The nanobody covered a surface of the TfoX N-terminal domain-containing protein from a Gammaproteobacteria bacterium where helices lie against strands, exposing hydrophobic side chains bordered by charged ones. All structures and outcomes were computed, so every statement about binding is a prediction from a modelled interface.

Target sequence: MTISPGHEQFVEYVVDLSQVIGPVYSKRMFGGHGIFLEGVMFGLVFNSTLYFKVDSDSRERYVSRGLDPFSYERKGKTTNLNYYQAPEEVLDDLNHERLE

Starting nanobody: QVQLAESGGGLVQPGGSLRLSCSASGGTLGILRLGWYRQAPGKQRELVASIIILLGGRTNYADSVKGRFTISRDNVEKRVYLEMNNLKPEDTAVYYCNAAKIGRQYWGQGTQVTVSS

Predicted starting complex, target first:
């Protein structure tokens, strides 16, 4: 089992797995790929790492697990996009998909 | 592993109201969408309402329930509700809570709603 294929292959993997929630697609952005459902970005893949968009209710749950925020630097300024590293168990659910 | 438990079903007269509740437990971090589906005898399970909890709570409803049903969630994403108003006999079904993560969906055991005079 591997969770870090080449970046492009990992993006394809994430998009394929996500079809269970709807017609997910990707677009190049923020130096990586944004992951979209129904025109709304919910995920980001950067440097072969998946990040999920958080809100004020979920952010602390990511922080308490030690999951890192995504930081984007442009023109010397760091911007926080409110995306946090996805929990590893999200990516380890492949066996359950195969049993459907 | 997400576990879902529904409550609030029952017998109600046409025109009545019910509020369904669903609690989620276990590994709930990373849930992207919560929803309610229903299945009447002899029919396919169908979407009733959904909410994308990571994206400002965008909602979607089946045409047959628009204006009568409302999906909502609490602020910590551990419970989702379905307010059902002006109930009709055709709303009779087993209602299932659904949670979706990337690559996987989870389902509750269902709660019966019966609309009959």
């Amino acid at each position: 089992m591997t969770i870090s294929p080449g970046h492009e292959q990992f993006v394809e993997y994430v998009v394929d797995l996500s079809q269970v929630i709807g017609p997910v697609y990707s677009k190049r952005m923020f130096g990586g790929h944004g992951i979209f459902l129904e025109g709304v970005m919910f995920g980001l893949v950067f440097n072969s790492t998946l990040y999920f968009k958080v809100d004020s209710d979920s952010r602390e749950r990511y922080v308490s697990r030690g999951l890192d925020p995504f930081s984007y630097e442009r023109k010397g300024k760091t911007t926080n996009l409110n995306y946090y590293q996805a929990p590893e168990e999200v990516l380890d659910d492949l066996n359950h998909e195969r049993l459907e | 592993q997400v576990q879902l438990a529904e409550s609030g079903g029952g017998l109600v007269q046409p025109g009545g109201s019910l509020r369904l509740s669903c609690s989620a437990s276990g590994g709930t971090l990373g849930i992207l969408r919560l929803g309610w589906y229903r299945q009447a005898p002899g029919k396919q399970r169908e979407l009733v309402a959904s909410i994308i909890i990571l994206l400002g709570g965008r909602t979607n409803y089946a045409d047959s329930v628009k204006g009568r049903f409302t999906i909502s969630r609490d602020n910590v994403e551990k419970r989702v509700y379905l307010e059902m108003n002006n109930l009709k006999p055709e709303d009779t079904a087993v209602y299932y809570c659904n949670a979706a993560k990337i690559g996987r969906q989870y389902w509750g055991q269902g709660t019966q709603v019966t609309v009959s005079s």

Residues are numbered sequentially along each chain, without an antibody numbering scheme. Every edit was made in the binder, and each step was compared with the running best, initially the starting nanobody.

The first step was L29W/R58Y. In CDR1, L29 had packed against target R61, Y62 and P87, while R58 in CDR2 had hydrogen-bonded to the backbone of target E38. The calculation disfavored the pair, and no reliable pose emerged. Tryptophan may have been too bulky, or the arginine's bond may have been missed.

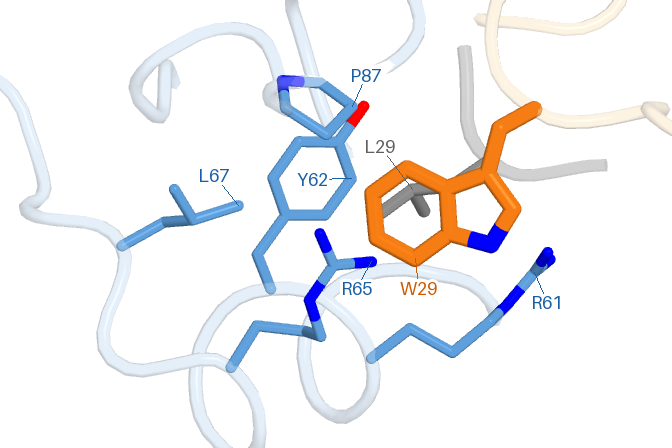
L29W near target R61, Y62 and P87, with the old side chain gray, the new one orange and target residues blue. Here and below, any dashes link polar atoms that lie close in one sampled model; some don't hold up in repeat predictions, and the text doesn't count them.

In L32R/I53P, the CDR1 leucine had rested on target I21, F42 and F52, whereas I53 in CDR2 had only grazed target D55. This variant came out far behind in the prediction and could not be placed with confidence. A charge among hydrophobic residues was plausibly costly, and proline may have distorted CDR2.

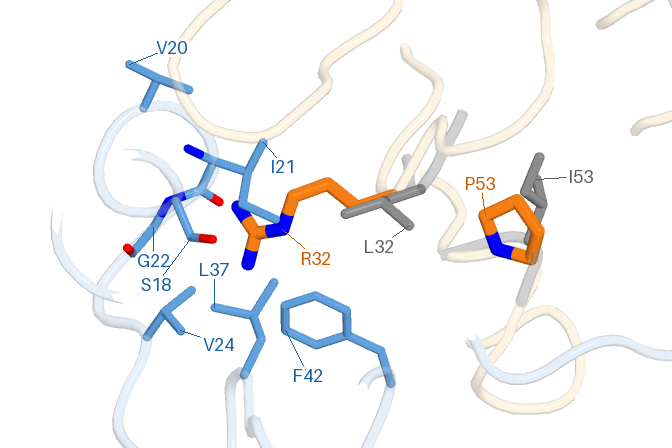
L32R/I53P, laid onto the earlier pose, near target I21, L37 and F42.

L29G/R33P replaced L29, seated on target R61, Y62 and P87, and CDR1 residue R33, which had packed on target I21 and bonded to its backbone. A much weaker binder was expected. The pose was uncertain, but glycine offers no side chain for packing, and proline cannot donate a hydrogen bond.

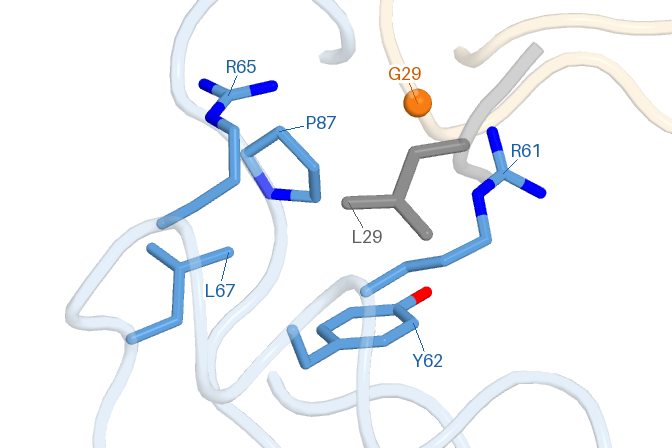
L29G, laid onto the earlier pose, near target R61, Y62 and P87.

G103V/R104Y altered CDR3, where G103 had shared a backbone hydrogen bond with target L17, and R104 had formed a salt bridge with target D93 and a hydrogen bond with H96. The pair was predicted to be neutral. Valine packed on target D93, L94 and E97, and tyrosine lay against D93 and bonded to E97. These gains perhaps offset the lost polar contacts, including that of binder Y106 with target D93.

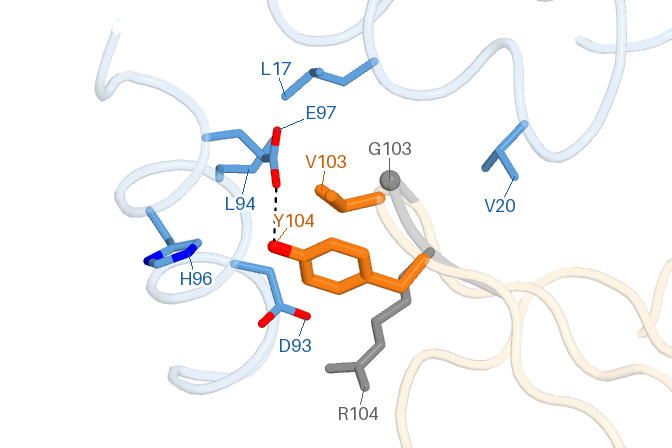
G103V/R104Y near target L17, D93, L94 and E97.

K101L/R104L, also in CDR3, removed a lysine that had brushed target V20 and I21 and the arginine paired with target D93. The design came out level in the prediction. L101 remained peripheral and L104 found no lasting partner, suggesting that the salt bridge was dispensable.

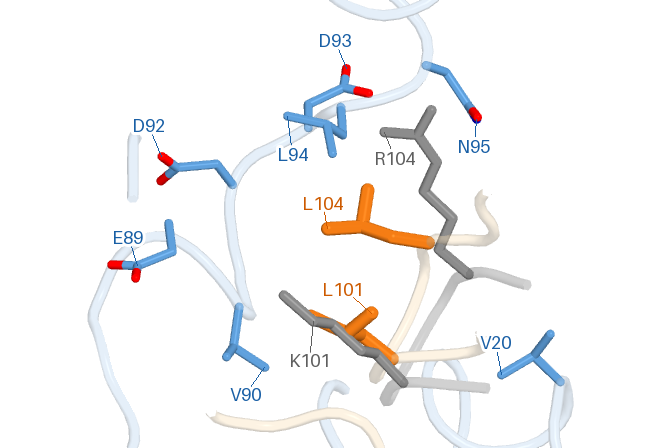
K101L/R104L near target V20, V90 and D93.

Next came L54I/Y106H. L54 in CDR2 had scarcely reached target K53, and Y106 in CDR3 had hydrogen-bonded to target D93. The calculation favored this variant, which became the running best. I54 packed on target I21, L37 and F42, binder R58 formed a salt bridge with target E38, and H106 made no persistent contact. Better coverage of the hydrophobic patch was the likeliest explanation, although neither edit was tested alone.

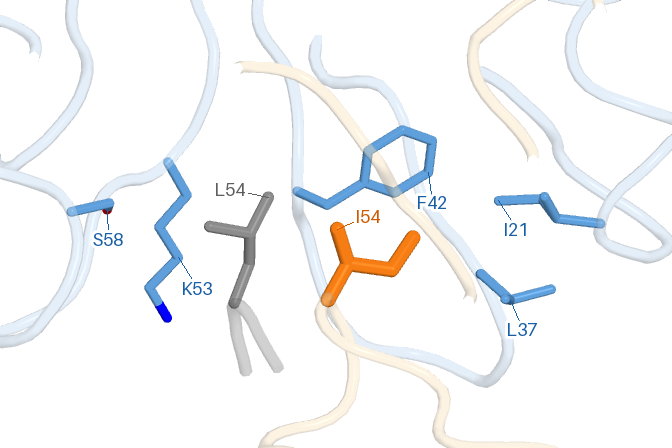
L54I near target I21, L37 and F42.

G30K/L32R changed CDR1 at G30, which had lightly touched target F52, Y62 and V90, and at L32, which had packed on target I21 and F42. It was predicted to be strongly deleterious, with no dependable pose. Both edits brought charge to a largely nonpolar surface, where shedding water would probably go uncompensated.

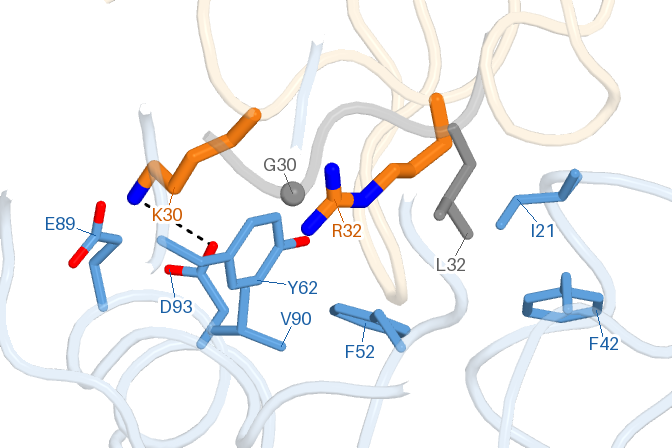
G30K/L32R near target I21, F42, F52 and Y62.

In I52Y/Q105H, I52 of CDR2 had just reached target L37, and Q105 of CDR3 had lain against target V20. The pair came out ahead in the prediction and was carried forward. Y52 packed on target I21 and L37 and hydrogen-bonded to the I21 backbone, while H105 only skimmed V20. Tyrosine probably suited this spot because it combines a broad ring with a hydroxyl group.

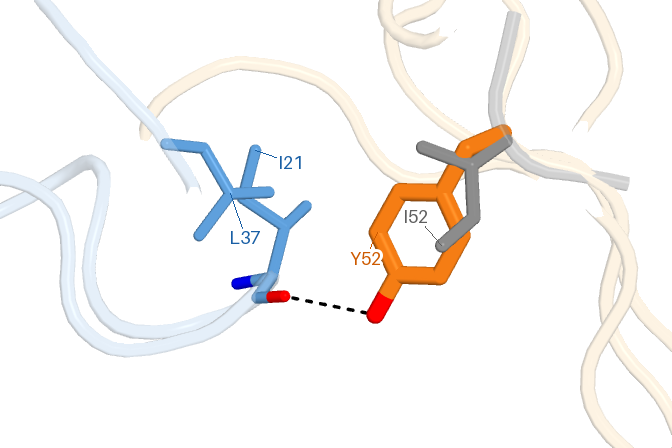
I52Y near target I21 and L37.

G30A/H106F replaced the glycine beside target F52, Y62 and V90 and a histidine in faint contact with target D93. The calculation showed no preference, and the running best stood. A30 packed on target F52 and P87, and F106 stayed marginal. The methyl group evidently fitted, though without a net gain for the pair.

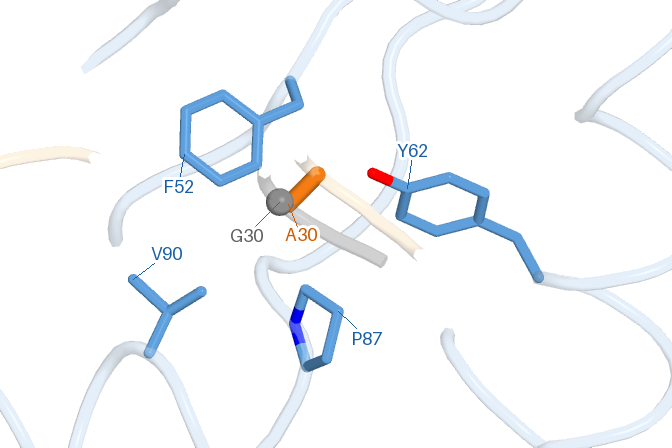
G30A near target F52, Y62 and P87.

L29Y/Y52S exchanged the leucine on target R61, Y62 and P87 and the tyrosine on target I21 and L37. The result was expected to be a far weaker binder. Y29 kept the leucine's partners and added a bond to the target R61 backbone, but S52 had no stable contact, pointing to the missing ring as the main cost.

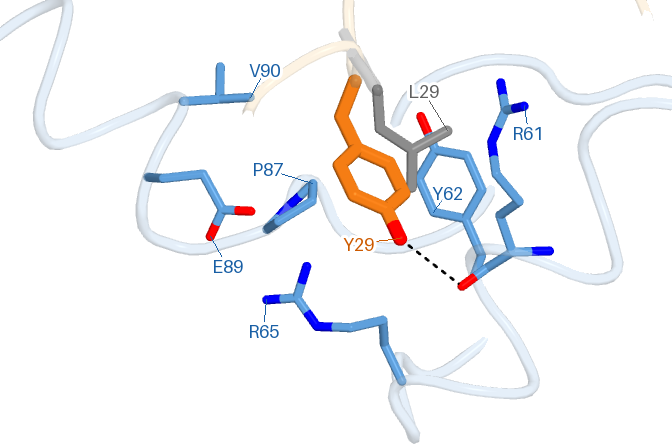
L29Y near target R61, Y62 and P87.

I31T/K101A involved I31 in CDR1, which had no regular partner, and K101, which had grazed target V20, E89 and D93. Predicted binding was essentially unchanged. T31 remained out of contact and A101 merely brushed target V20, so neither position seemed to contribute much.

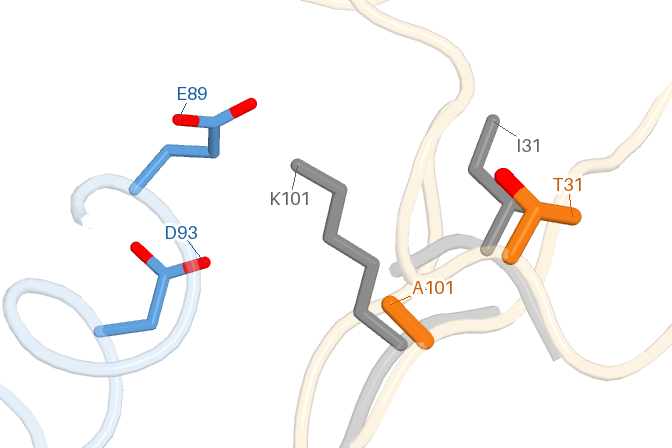
I31T/K101A near target E89 and D93.

G30A/G103A added a methyl group to G30, loosely neighboring target F52, Y62 and V90, and to G103, backbone-bonded to target L17. This was predicted to be beneficial and became the running best. A30 packed on target F52 and P87, and A103 on L17, D93 and L94. Binder I102 traded contact with target L17 for packing on V14 and S18 and a backbone bond with S18. Since G30A had belonged to a neutral pair earlier, A103 may have mattered more, perhaps by reseating CDR3.

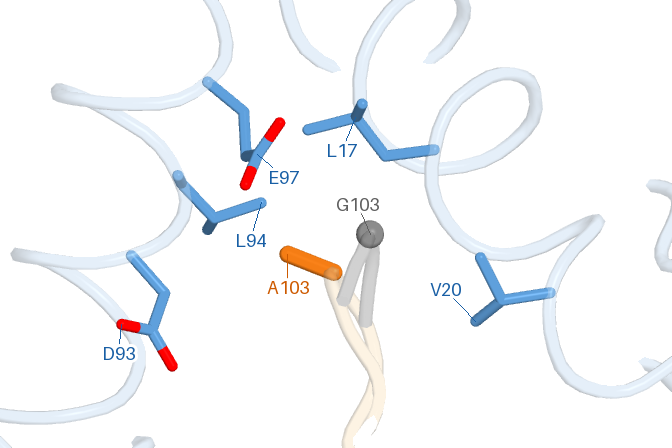
G103A near target L17, D93 and L94.

A103W/R104H replaced the alanine lying on target L17, D93 and L94 and the arginine now packed against D93. The calculation strongly disfavored it. W103 additionally reached target V90 and H104 moved to E97, but binder I102 lost target V14 and L50. The large indole may have displaced its neighbor.

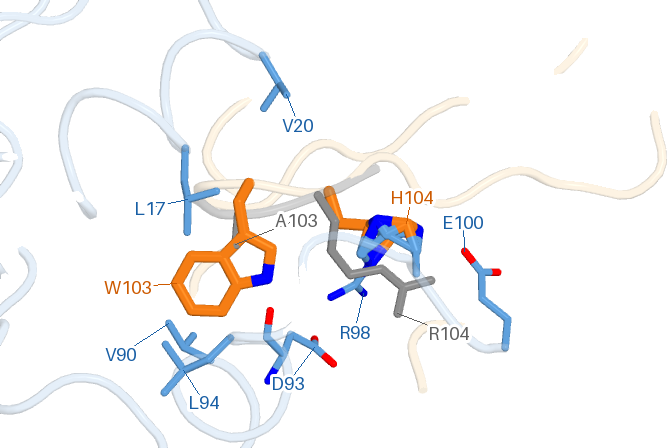
A103W/R104H near target L17, V90, D93 and L94.

Y52L/A103G removed the tyrosine bonded to target I21 and the methyl group facing target L17, D93 and L94. It fell far behind in the prediction. L52 retained only target L37. G103 recovered its bond with target L17, while binder I102 lost target V14 and its bond with S18. The reversal of earlier gains in both loops probably accounted for the drop.

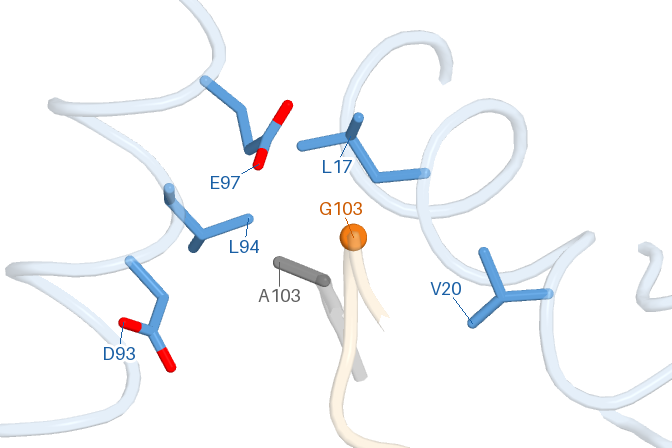
A103G near target L17, D93 and L94.

R33L/A103G combined the same reversion, beside target L17, D93 and L94, with replacement of an arginine now only skirting target V20 and I21. A weaker binder was expected. L33 packed on target I21, but binder I102 again lost its hold on target V14 and S18, supporting the idea that alanine helped position it.

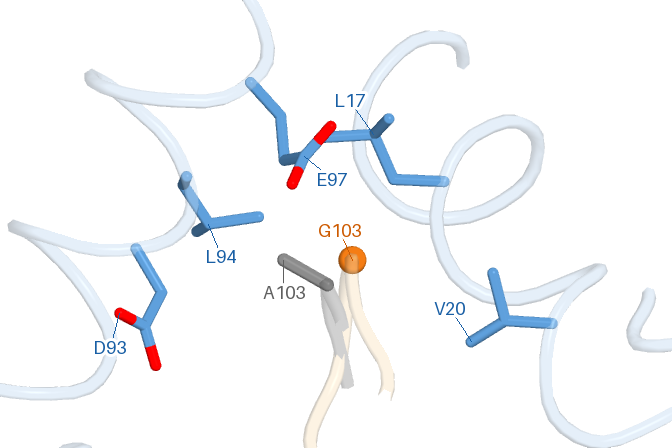
A103G beside target L17, V20 and L94.

In I54M/I102A, I54 had rested on target F42, and I102 in CDR3 had packed against target V14, S18, L50 and F52. The pair was predicted to be highly deleterious and gave no credible pose. Truncating I102 probably left a hydrophobic hollow unfilled, though the flexible methionine may also have contributed.

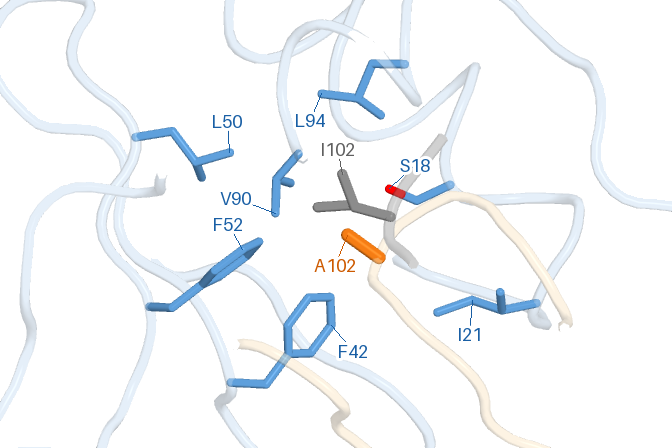
I102A near target S18, L50 and F52.

Y52D/R104Q replaced the tyrosine on target I21 and L37 and the arginine against target D93. It was disfavored by the calculation. D52 held no contact, and Q104 only glanced off target V20, I21 and D93. Binder R33 gained a salt bridge with target E38, apparently too little to compensate for the lost ring and looser CDR3 packing.

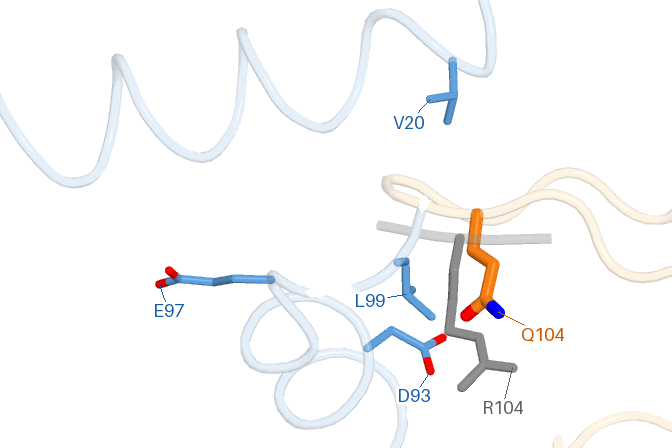
R104Q near target V20 and D93.

L29I/L55Q changed the leucine on target R61, Y62 and P87 and a CDR2 leucine on target L37 and V40. The design came out far behind in the prediction. I29 kept the same partners, but Q55 retained only V40, and binder Y52 and L32 lost their bond and packing, respectively, with target I21. A polar amide may have unsettled this hydrophobic cluster.

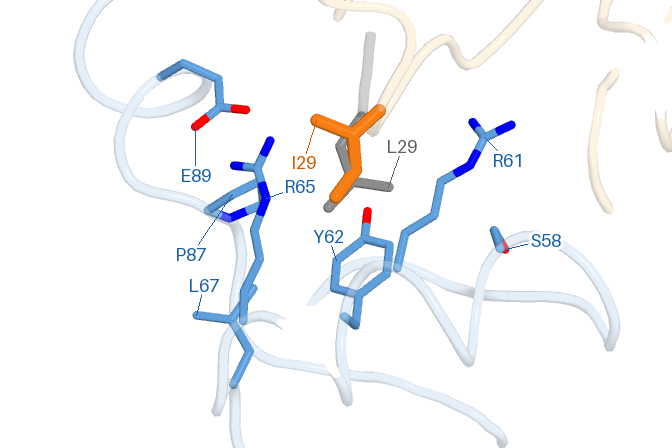
L29I near target R61, Y62 and P87.

The best design overall carried G30A/I52Y/L54I/G103A/Q105H/Y106H. It was expected to be a much stronger binder than the starting nanobody, and its interface was modelled with confidence.

Final nanobody: QVQLAESGGGLVQPGGSLRLSCSASGGTLAILRLGWYRQAPGKQRELVASIYIILGGRTNYADSVKGRFTISRDNVEKRVYLEMNNLKPEDTAVYYCNAAKIARHHWGQGTQVTVSS

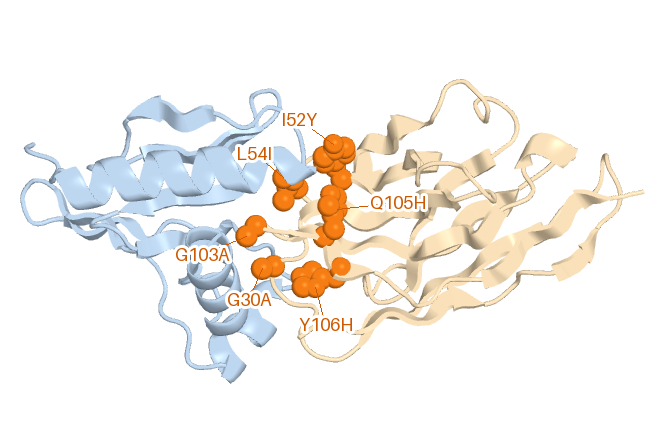
The final complex, with the target pale blue, the binder pale orange and side chains differing from the start as orange spheres.

Although edits were always paired, the predictions consistently favored hydrophobic coverage of this target. In CDR1, that meant binder L29 on target R61, Y62 and P87, a small residue at 30 against target F52 and P87, and L32 on target I21 and F42. In CDR2, it meant binder Y52 packing on and bonding to target I21, with I54 and L55 covering target F42, L37 and V40, and R58 pairing with target E38 at the edge. In CDR3, it meant binder I102 against target V14, S18, L50 and F52, with alanine beside it at 103. Binder positions 31, 101, 104 and 106 appeared more tolerant. The calculation disfavored designs with charge at binder positions 30 or 32, proline at 33 or 53, glutamine at 55, tryptophan at 103, or any tested replacement of L29, Y52 or I102.